# A two-helix minibinder against the DjlA N-terminal domain

Near the end of one target helix sits a leucine that both helices of the starting binder reached toward. It has hydrophobic neighbours on one side and an acidic loop on the other. The target is a co-chaperone DjlA N-terminal domain-containing protein from Hyphomicrobiales, and the binder was a 63-residue pair of helices joined by a short loop.

Target sequence: MAGGIIDTIRSMLDRERNVRLVASDPALTAELLLLFRVILADGDVRGEELAMFKRICAEAFGLDPEAMDGVYQYLQDYAYETTDAQSSAVFLEMPLERRKALLDHMIAIAESDHAVDDKELRLIERTADMLGFDLRETRGG

Starting binder: MEEEFEREDERFERRGRALKARGRELMDEGFMSPELAKAMYEYLMFLVEYEKFLRRRARARRQ

In silico complex, binder last:
């Protein structure tokens, strides 16, 4: 009995902590939304993309990957209330290292055990342009 | 039992493809919209359930 209640309380606290971390950091919120778009860009239904997303959340963002349901709900609410211009402004304020890490994370999700398809590639290219990177060497002729 | 798992997997795959296709359409209409955010949420929650199913199936095969 007591162990089950303690585990339940711990799970609730972990969910609240995750939401607080994301809600207090507009750059993290915007990053998570972009990573979700990479997951949608692939035409196949695969678990590898979710596993990589969860790994990035845990290792790079300090989020508990087993308590993400509140974060997913918050992201839906945030996207409802946020314009493209507001999102772009957040990206312009990010330090260079953070912008590079975001692109690395997008690529890692897209390359989860298969070749990157055209829609994923175009999303990554658009994001790199929005973040201020020069992609001349990755553009075809 | 394996036949039941196979039918359930086909249902998951059909549902997943439909949800993902909806999200891909919405991505062409803008960077982020409430409809796209809802589609993202629904697909991620679907993936959580699909992962649980795949783990159940793998465990059943070992027994």

All structures and outcomes here were computed, so any shift in binding is a prediction rather than a measurement. Each trial changed the binder and was compared with the baseline, meaning the best design up to that point.

## The edges of the interface

Trial 1 changed Pro34 to His, at the start of the second helix, and the calculation was indifferent to it. Proline had rested against target Tyr80. Histidine kept that contact and added a hydrogen bond to the same residue's backbone. The bond brought no evident benefit, perhaps because it only replaced one to water, and the baseline stayed as it was.

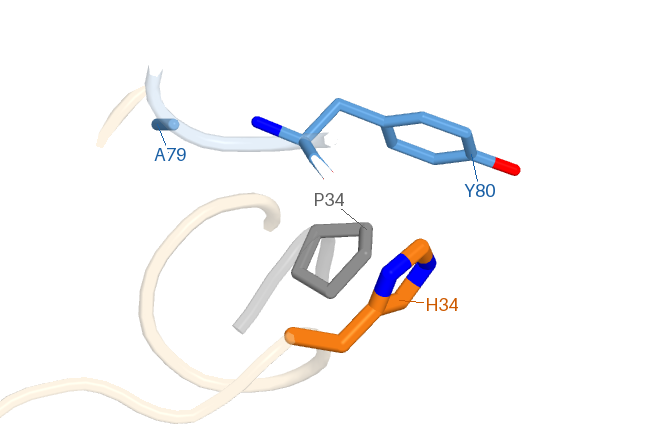
Pro34 to His beside target Ala79 and Tyr80, with the old side chain in gray, the new one in orange and target residues in blue. Dashes in these pictures mark polar contacts in a single prediction; the discussion ignores those that don't recur across predictions.

Trial 2 changed Glu13 to Gln in the first helix, which was predicted to stabilize the complex. Glutamate had only grazed target Val45, whereas glutamine lay against it and hydrogen-bonded to its backbone. An amide can donate a hydrogen bond where a carboxylate cannot, and shedding a negative charge probably suited the target's acidic loop. Gln13 became part of the baseline.

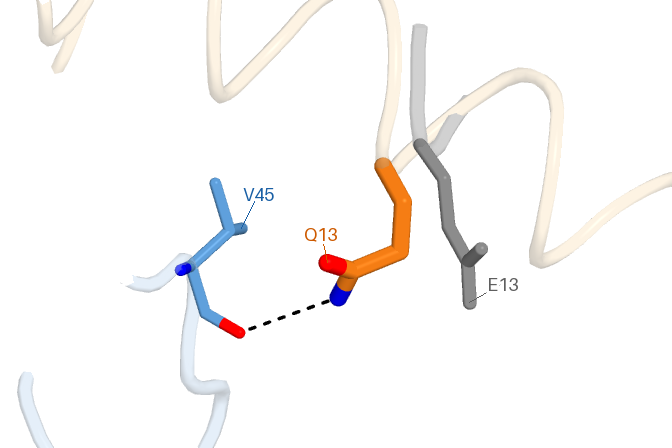
Glu13 to Gln next to target Val45.

## Along the second helix

In trial 3, Tyr43 to His, midway along the second helix, underperformed badly in silico. Tyrosine had touched target Phe36 and Leu40, but histidine reached only Leu40, and binder Leu47 lost its contact with target Leu50. The smaller, more polar ring probably covered this hydrophobic surface less well.

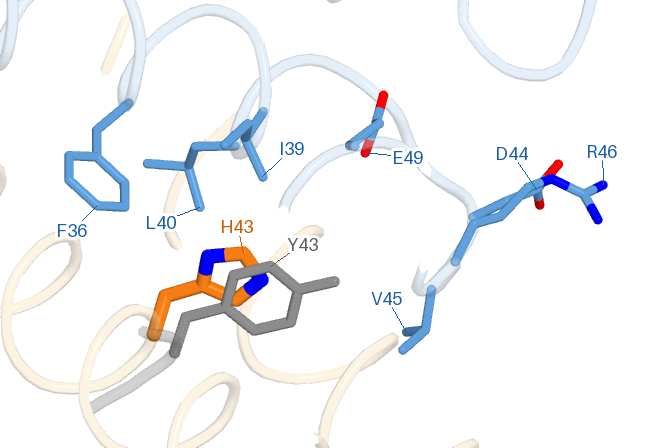
Tyr43 to His among target Phe36, Leu40, Val45 and Glu49.

Trial 4 took Leu47 to Val, one turn further along, and was disfavored by the calculation. Leucine had bridged target Phe36 and Leu50, while valine kept only Leu50. Valine is shorter and, because it branches at the beta carbon, less comfortable in a helix. Either property could have contributed.

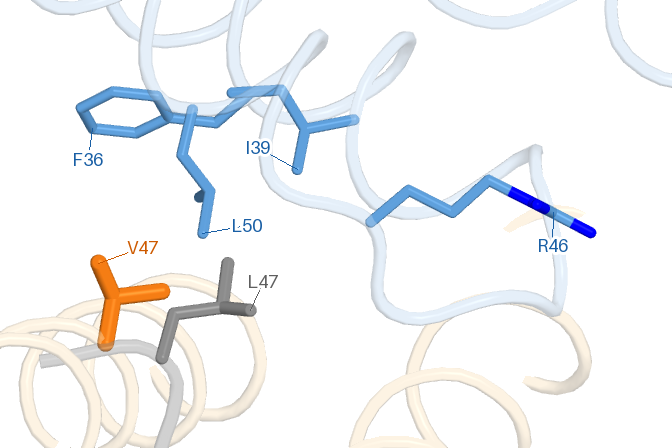
Leu47 to Val near target Phe36 and Leu50.

Trial 5 combined Leu44 to Ile with Phe46 to Ile in the same helix, and the pair was predicted to destabilize the complex. Ile44 retained leucine's contacts with target Phe36 and Tyr72, but Ile46 did not maintain the phenylalanine's contact with target Val45. Binder Arg24 also lost a hydrogen bond to the backbone of target Ala41. Neither change was tried alone, so the cost could not be divided between them.

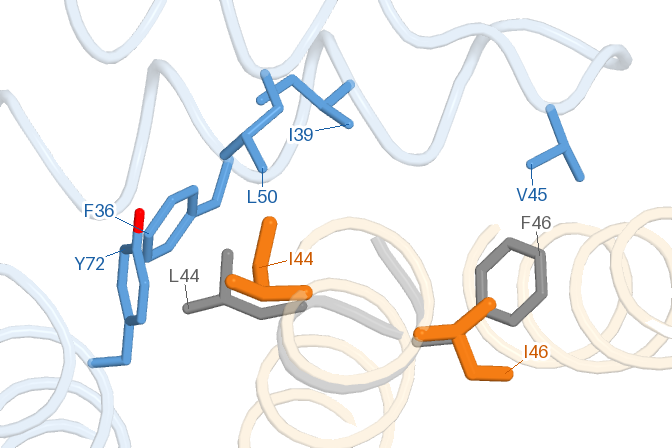
Leu44 to Ile and Phe46 to Ile, with target Phe36, Val45 and Tyr72.

Trial 6, Leu54 to Asn toward the helix's far end, performed about level with the baseline in silico. Leucine had leaned on target Gly47, which asparagine only brushed. That peripheral contact seemed to be worth little, and Leu54 was retained.

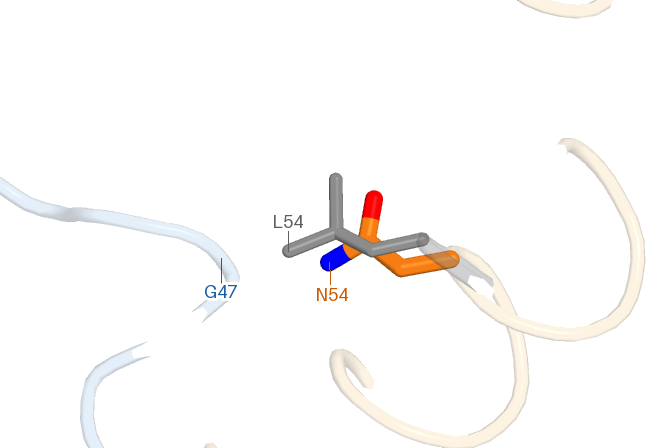
Leu54 to Asn opposite target Gly47.

## Around target Leu40

Trial 7 changed Gly23 to Val in the first helix and outperformed the baseline in silico. Glycine, with no side chain, had made no lasting contact, while valine settled against target Leu40, the leucine both helices approached. Neighbouring binder Arg24 also gained contact with Leu40 and a hydrogen bond to its backbone. Valine probably filled a small hydrophobic gap, and replacing a flexible glycine may have steadied the helix. Val23 was carried forward.

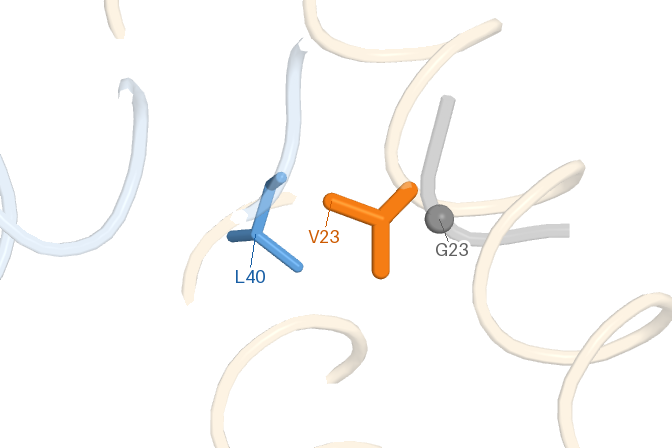
Gly23 to Val beside target Leu40.

Trial 8 returned to the second helix with Tyr43 to Leu, which the calculation strongly disfavored. In the updated baseline, tyrosine lay against target Leu40 and hydrogen-bonded to target Glu49. The leucine variant could not be placed reliably on the target, so its contacts were unknown. Hydrophobic character alone was apparently insufficient here.

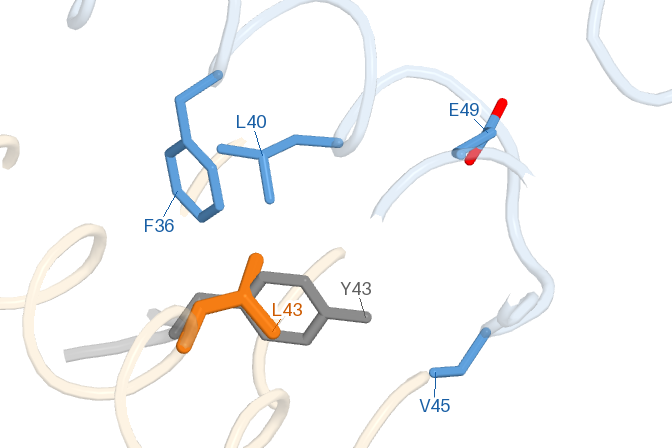
Tyr43 to Leu, with target Phe36, Leu40, Val45 and Glu49.

Trial 9 paired Lys38 to Val with Tyr43 to Glu, both in the second helix, and was predicted to destabilize the complex severely. Position 38 traded its contact with target Ala79 for one with Tyr80. Glu43 still touched target Leu40 but lacked the hydrogen bond to Glu49. Putting a carboxylate near that acid was a plausible source of the penalty, although a contribution from Val38 could not be excluded.

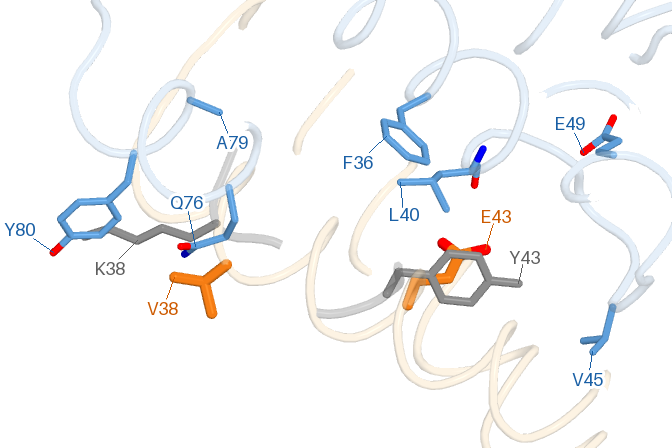
Lys38 to Val and Tyr43 to Glu, with target Leu40, Glu49, Ala79 and Tyr80.

In trial 10, Val23 to Tyr in the first helix underperformed by a wide margin in silico. Where valine had touched only target Leu40, tyrosine also reached Ala41 and Arg37, forming a hydrogen bond with the arginine. However, binder Arg24 lost its hold on target Leu40, including the backbone hydrogen bond, and its contact with Asp42. The ring was probably too bulky for the gap, gaining contacts at its neighbour's expense.

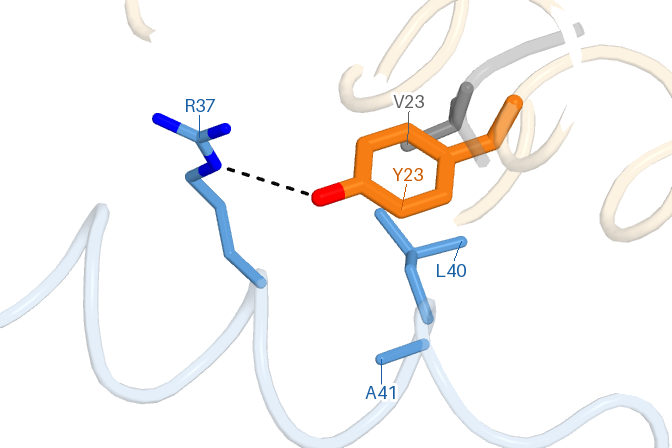
Val23 to Tyr against target Arg37, Leu40 and Ala41.

## The hydrophobic patch and the acidic loop

Trial 11 changed Leu47 to Ile in the second helix, and the calculation disfavored it heavily. Leucine had been nestled among target Phe36, Glu49 and Leu50, but with isoleucine no dependable binding arrangement emerged. The two side chains are isomers, which pointed to shape or helix preference rather than size. Why isoleucine cost more than valine had on an earlier baseline remained unexplained.

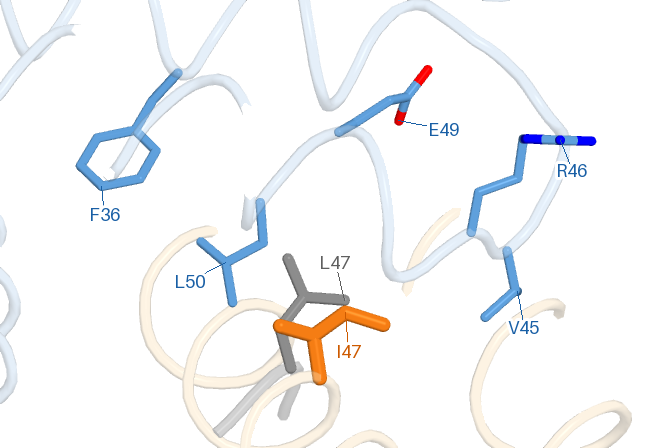
Leu47 to Ile near target Phe36, Glu49 and Leu50.

Trial 12, Tyr43 to Lys in the same helix, was predicted to be strongly destabilizing. Tyrosine's contacts with target Leu40 and Glu49 gave way to a model too uncertain to interpret. Lysine might have seemed a natural partner for Glu49, but binder Lys20 already had a salt bridge there, and a flexible charged chain was probably a poor substitute for a ring beside Leu40.

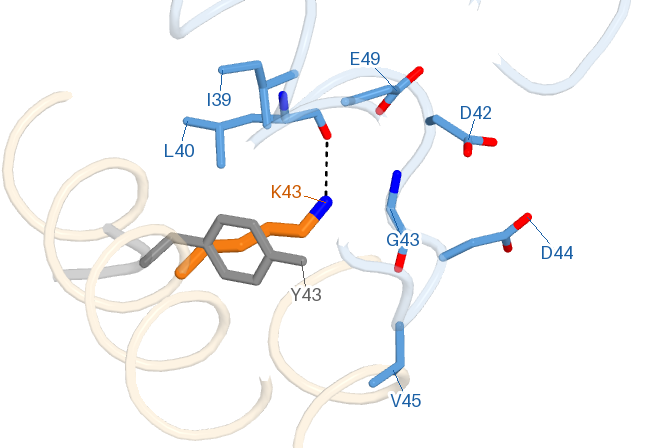
Tyr43 to Lys beside target Leu40, Asp42, Asp44 and Glu49.

Trial 13 changed both helices, with Val23 to Tyr and Tyr43 to Asn, and greatly underperformed the baseline in silico. Tyr23 again extended beyond target Leu40 to Ala41 and Arg37, this time hydrogen-bonding to the arginine's backbone as well as its side chain. Binder Arg24 again let go of Leu40. Asn43 touched Leu40 without keeping the bond to target Glu49. Since Tyr23 had been very costly alone, asparagine's own effect could not be separated out.

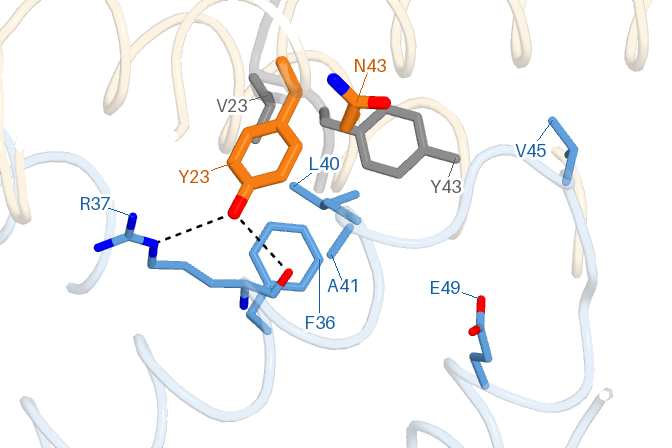
Val23 to Tyr and Tyr43 to Asn, with target Arg37, Leu40, Ala41 and Glu49.

Trial 14 reversed a charge in the first helix with Arg24 to Glu, a change the calculation disfavored. Arginine had lain along target Leu40 through Gly43 and hydrogen-bonded to the backbones of Leu40 and Ala41, despite the like charge of target Lys119 nearby. Glutamate merely skimmed these residues, and the salt bridge between binder Asp28 and target Lys119 disappeared. Donating hydrogen bonds to carbonyls at the helix end apparently mattered more than relieving the repulsion.

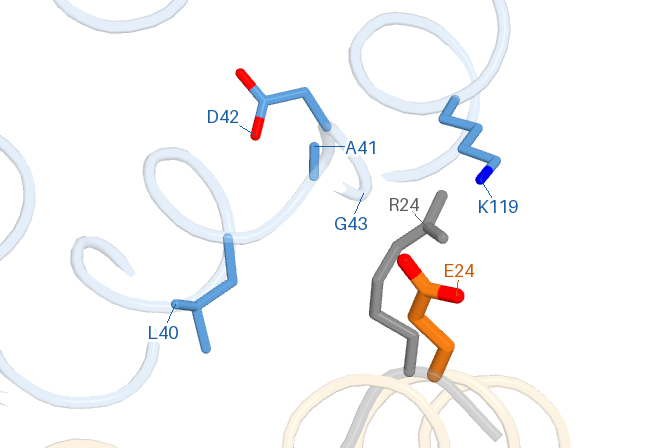
Arg24 to Glu near target Leu40, Ala41, Asp42, Gly43 and Lys119.

With trial 15, Leu44 to Val in the second helix, came a large predicted destabilization. Leucine had reached into the aromatic cluster of target Phe36, Phe53 and Tyr72, while valine fell short of Phe53. Binder Arg24 also lost its contacts with target Leu40. Reduced reach and beta branching were both plausible causes, and the latter would also fit the earlier pair containing Ile44.

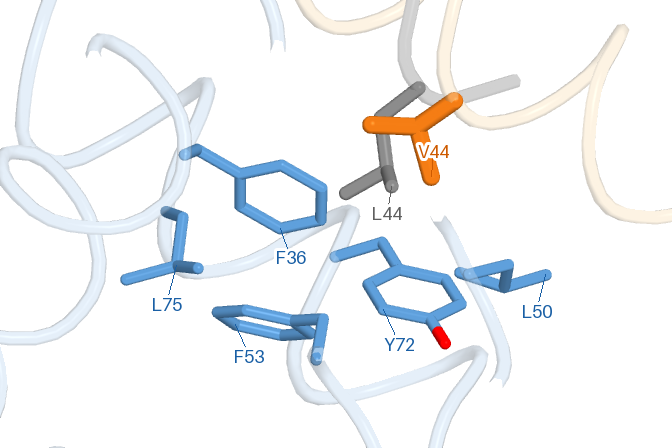
Leu44 to Val facing target Phe36, Phe53 and Tyr72.

Trial 16 changed Leu47 to Asn, a turn away, and underperformed sharply in silico. The variant yielded no trustworthy complex to compare with leucine's seat among target Phe36, Glu49 and Leu50. Asparagine branches at the same carbon as leucine, but it is polar and a weak helix former. Together with valine and isoleucine, it suggested that this position needed both leucine's shape and its hydrophobicity.

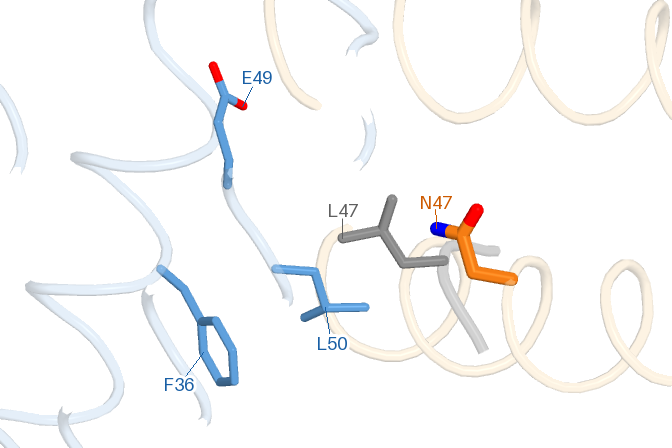
Leu47 to Asn, with target Phe36, Glu49 and Leu50.

## The binder's connecting loop

Trial 17 combined Phe31 to Leu, in the loop, with Pro34 to His just beyond it, and was favored by the calculation. Leu31 gave up the phenylalanine's contact with target Leu34 but kept the one with Met130, along with a hydrogen bond from its own backbone to target Arg37. In this baseline, Pro34 had only grazed target Thr82. His34 rested against target Tyr80, hydrogen-bonded to the backbones of Ala79 and Thr82, and used its own backbone to bond with Asp84.

His34 alone had made no difference on the starting design, and Leu31 was never tried alone. The gain could therefore have come from the leucine, from the histidine in its new surroundings, or from both. Both changes were kept.

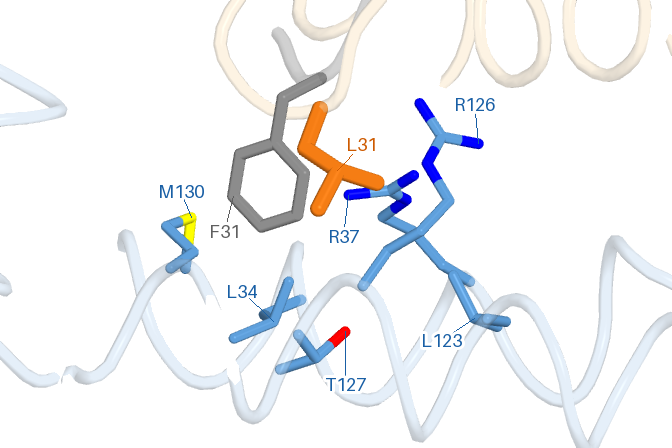
Phe31 to Leu, with target Leu34, Arg37, Leu123 and Met130.

## What the target wants from a binder

The best design came from trial 17 and carried Glu13 to Gln, Gly23 to Val, Phe31 to Leu and Pro34 to His. It far outperformed the starting binder in silico, and its interface was modelled with confidence.

Final binder: MEEEFEREDERFQRRGRALKARVRELMDEGLMSHELAKAMYEYLMFLVEYEKFLRRRARARRQ

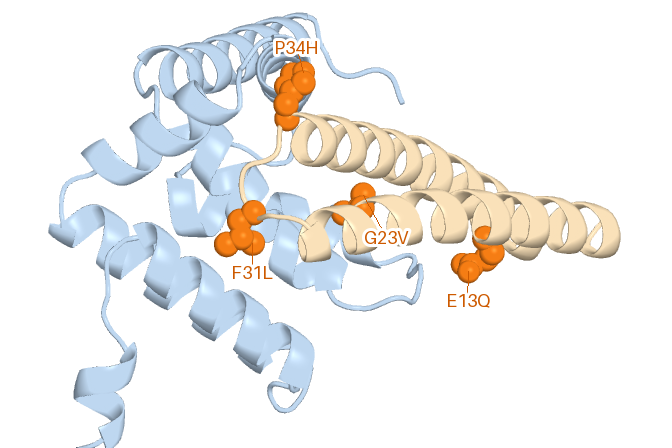
The final complex, with the target in pale blue, the binder in pale orange and the side chains that differ from the start as orange spheres.

At the centre, the predictions favored leucines at binder positions 44 and 47, facing target Phe36, Leu50, Phe53 and Tyr72. They also favored Tyr43, which combined a ring against target Leu40 with a hydroxyl for Glu49. Every design that replaced this tyrosine was heavily disfavored. Position 23 did best with a compact hydrophobic side chain, valine being preferred to both glycine and tyrosine.

Around the target's acidic loop, the calculations favored hydrogen-bond donors: Gln13 for the Val45 backbone and Arg24 for the Leu40 and Ala41 backbones. Binder Lys20 played a similar role with target Asp42, Asp44 and Glu49, though it was never varied. At the opposite edge, Leu31 and His34 were favored as a pair, while position 54 accepted a polar residue with little predicted effect.

The predictions argued against beta-branched replacements for the central leucines, a polar residue at 47, glutamate at 13 or 24, and a bulky ring at 23, even one that added hydrogen bonds of its own.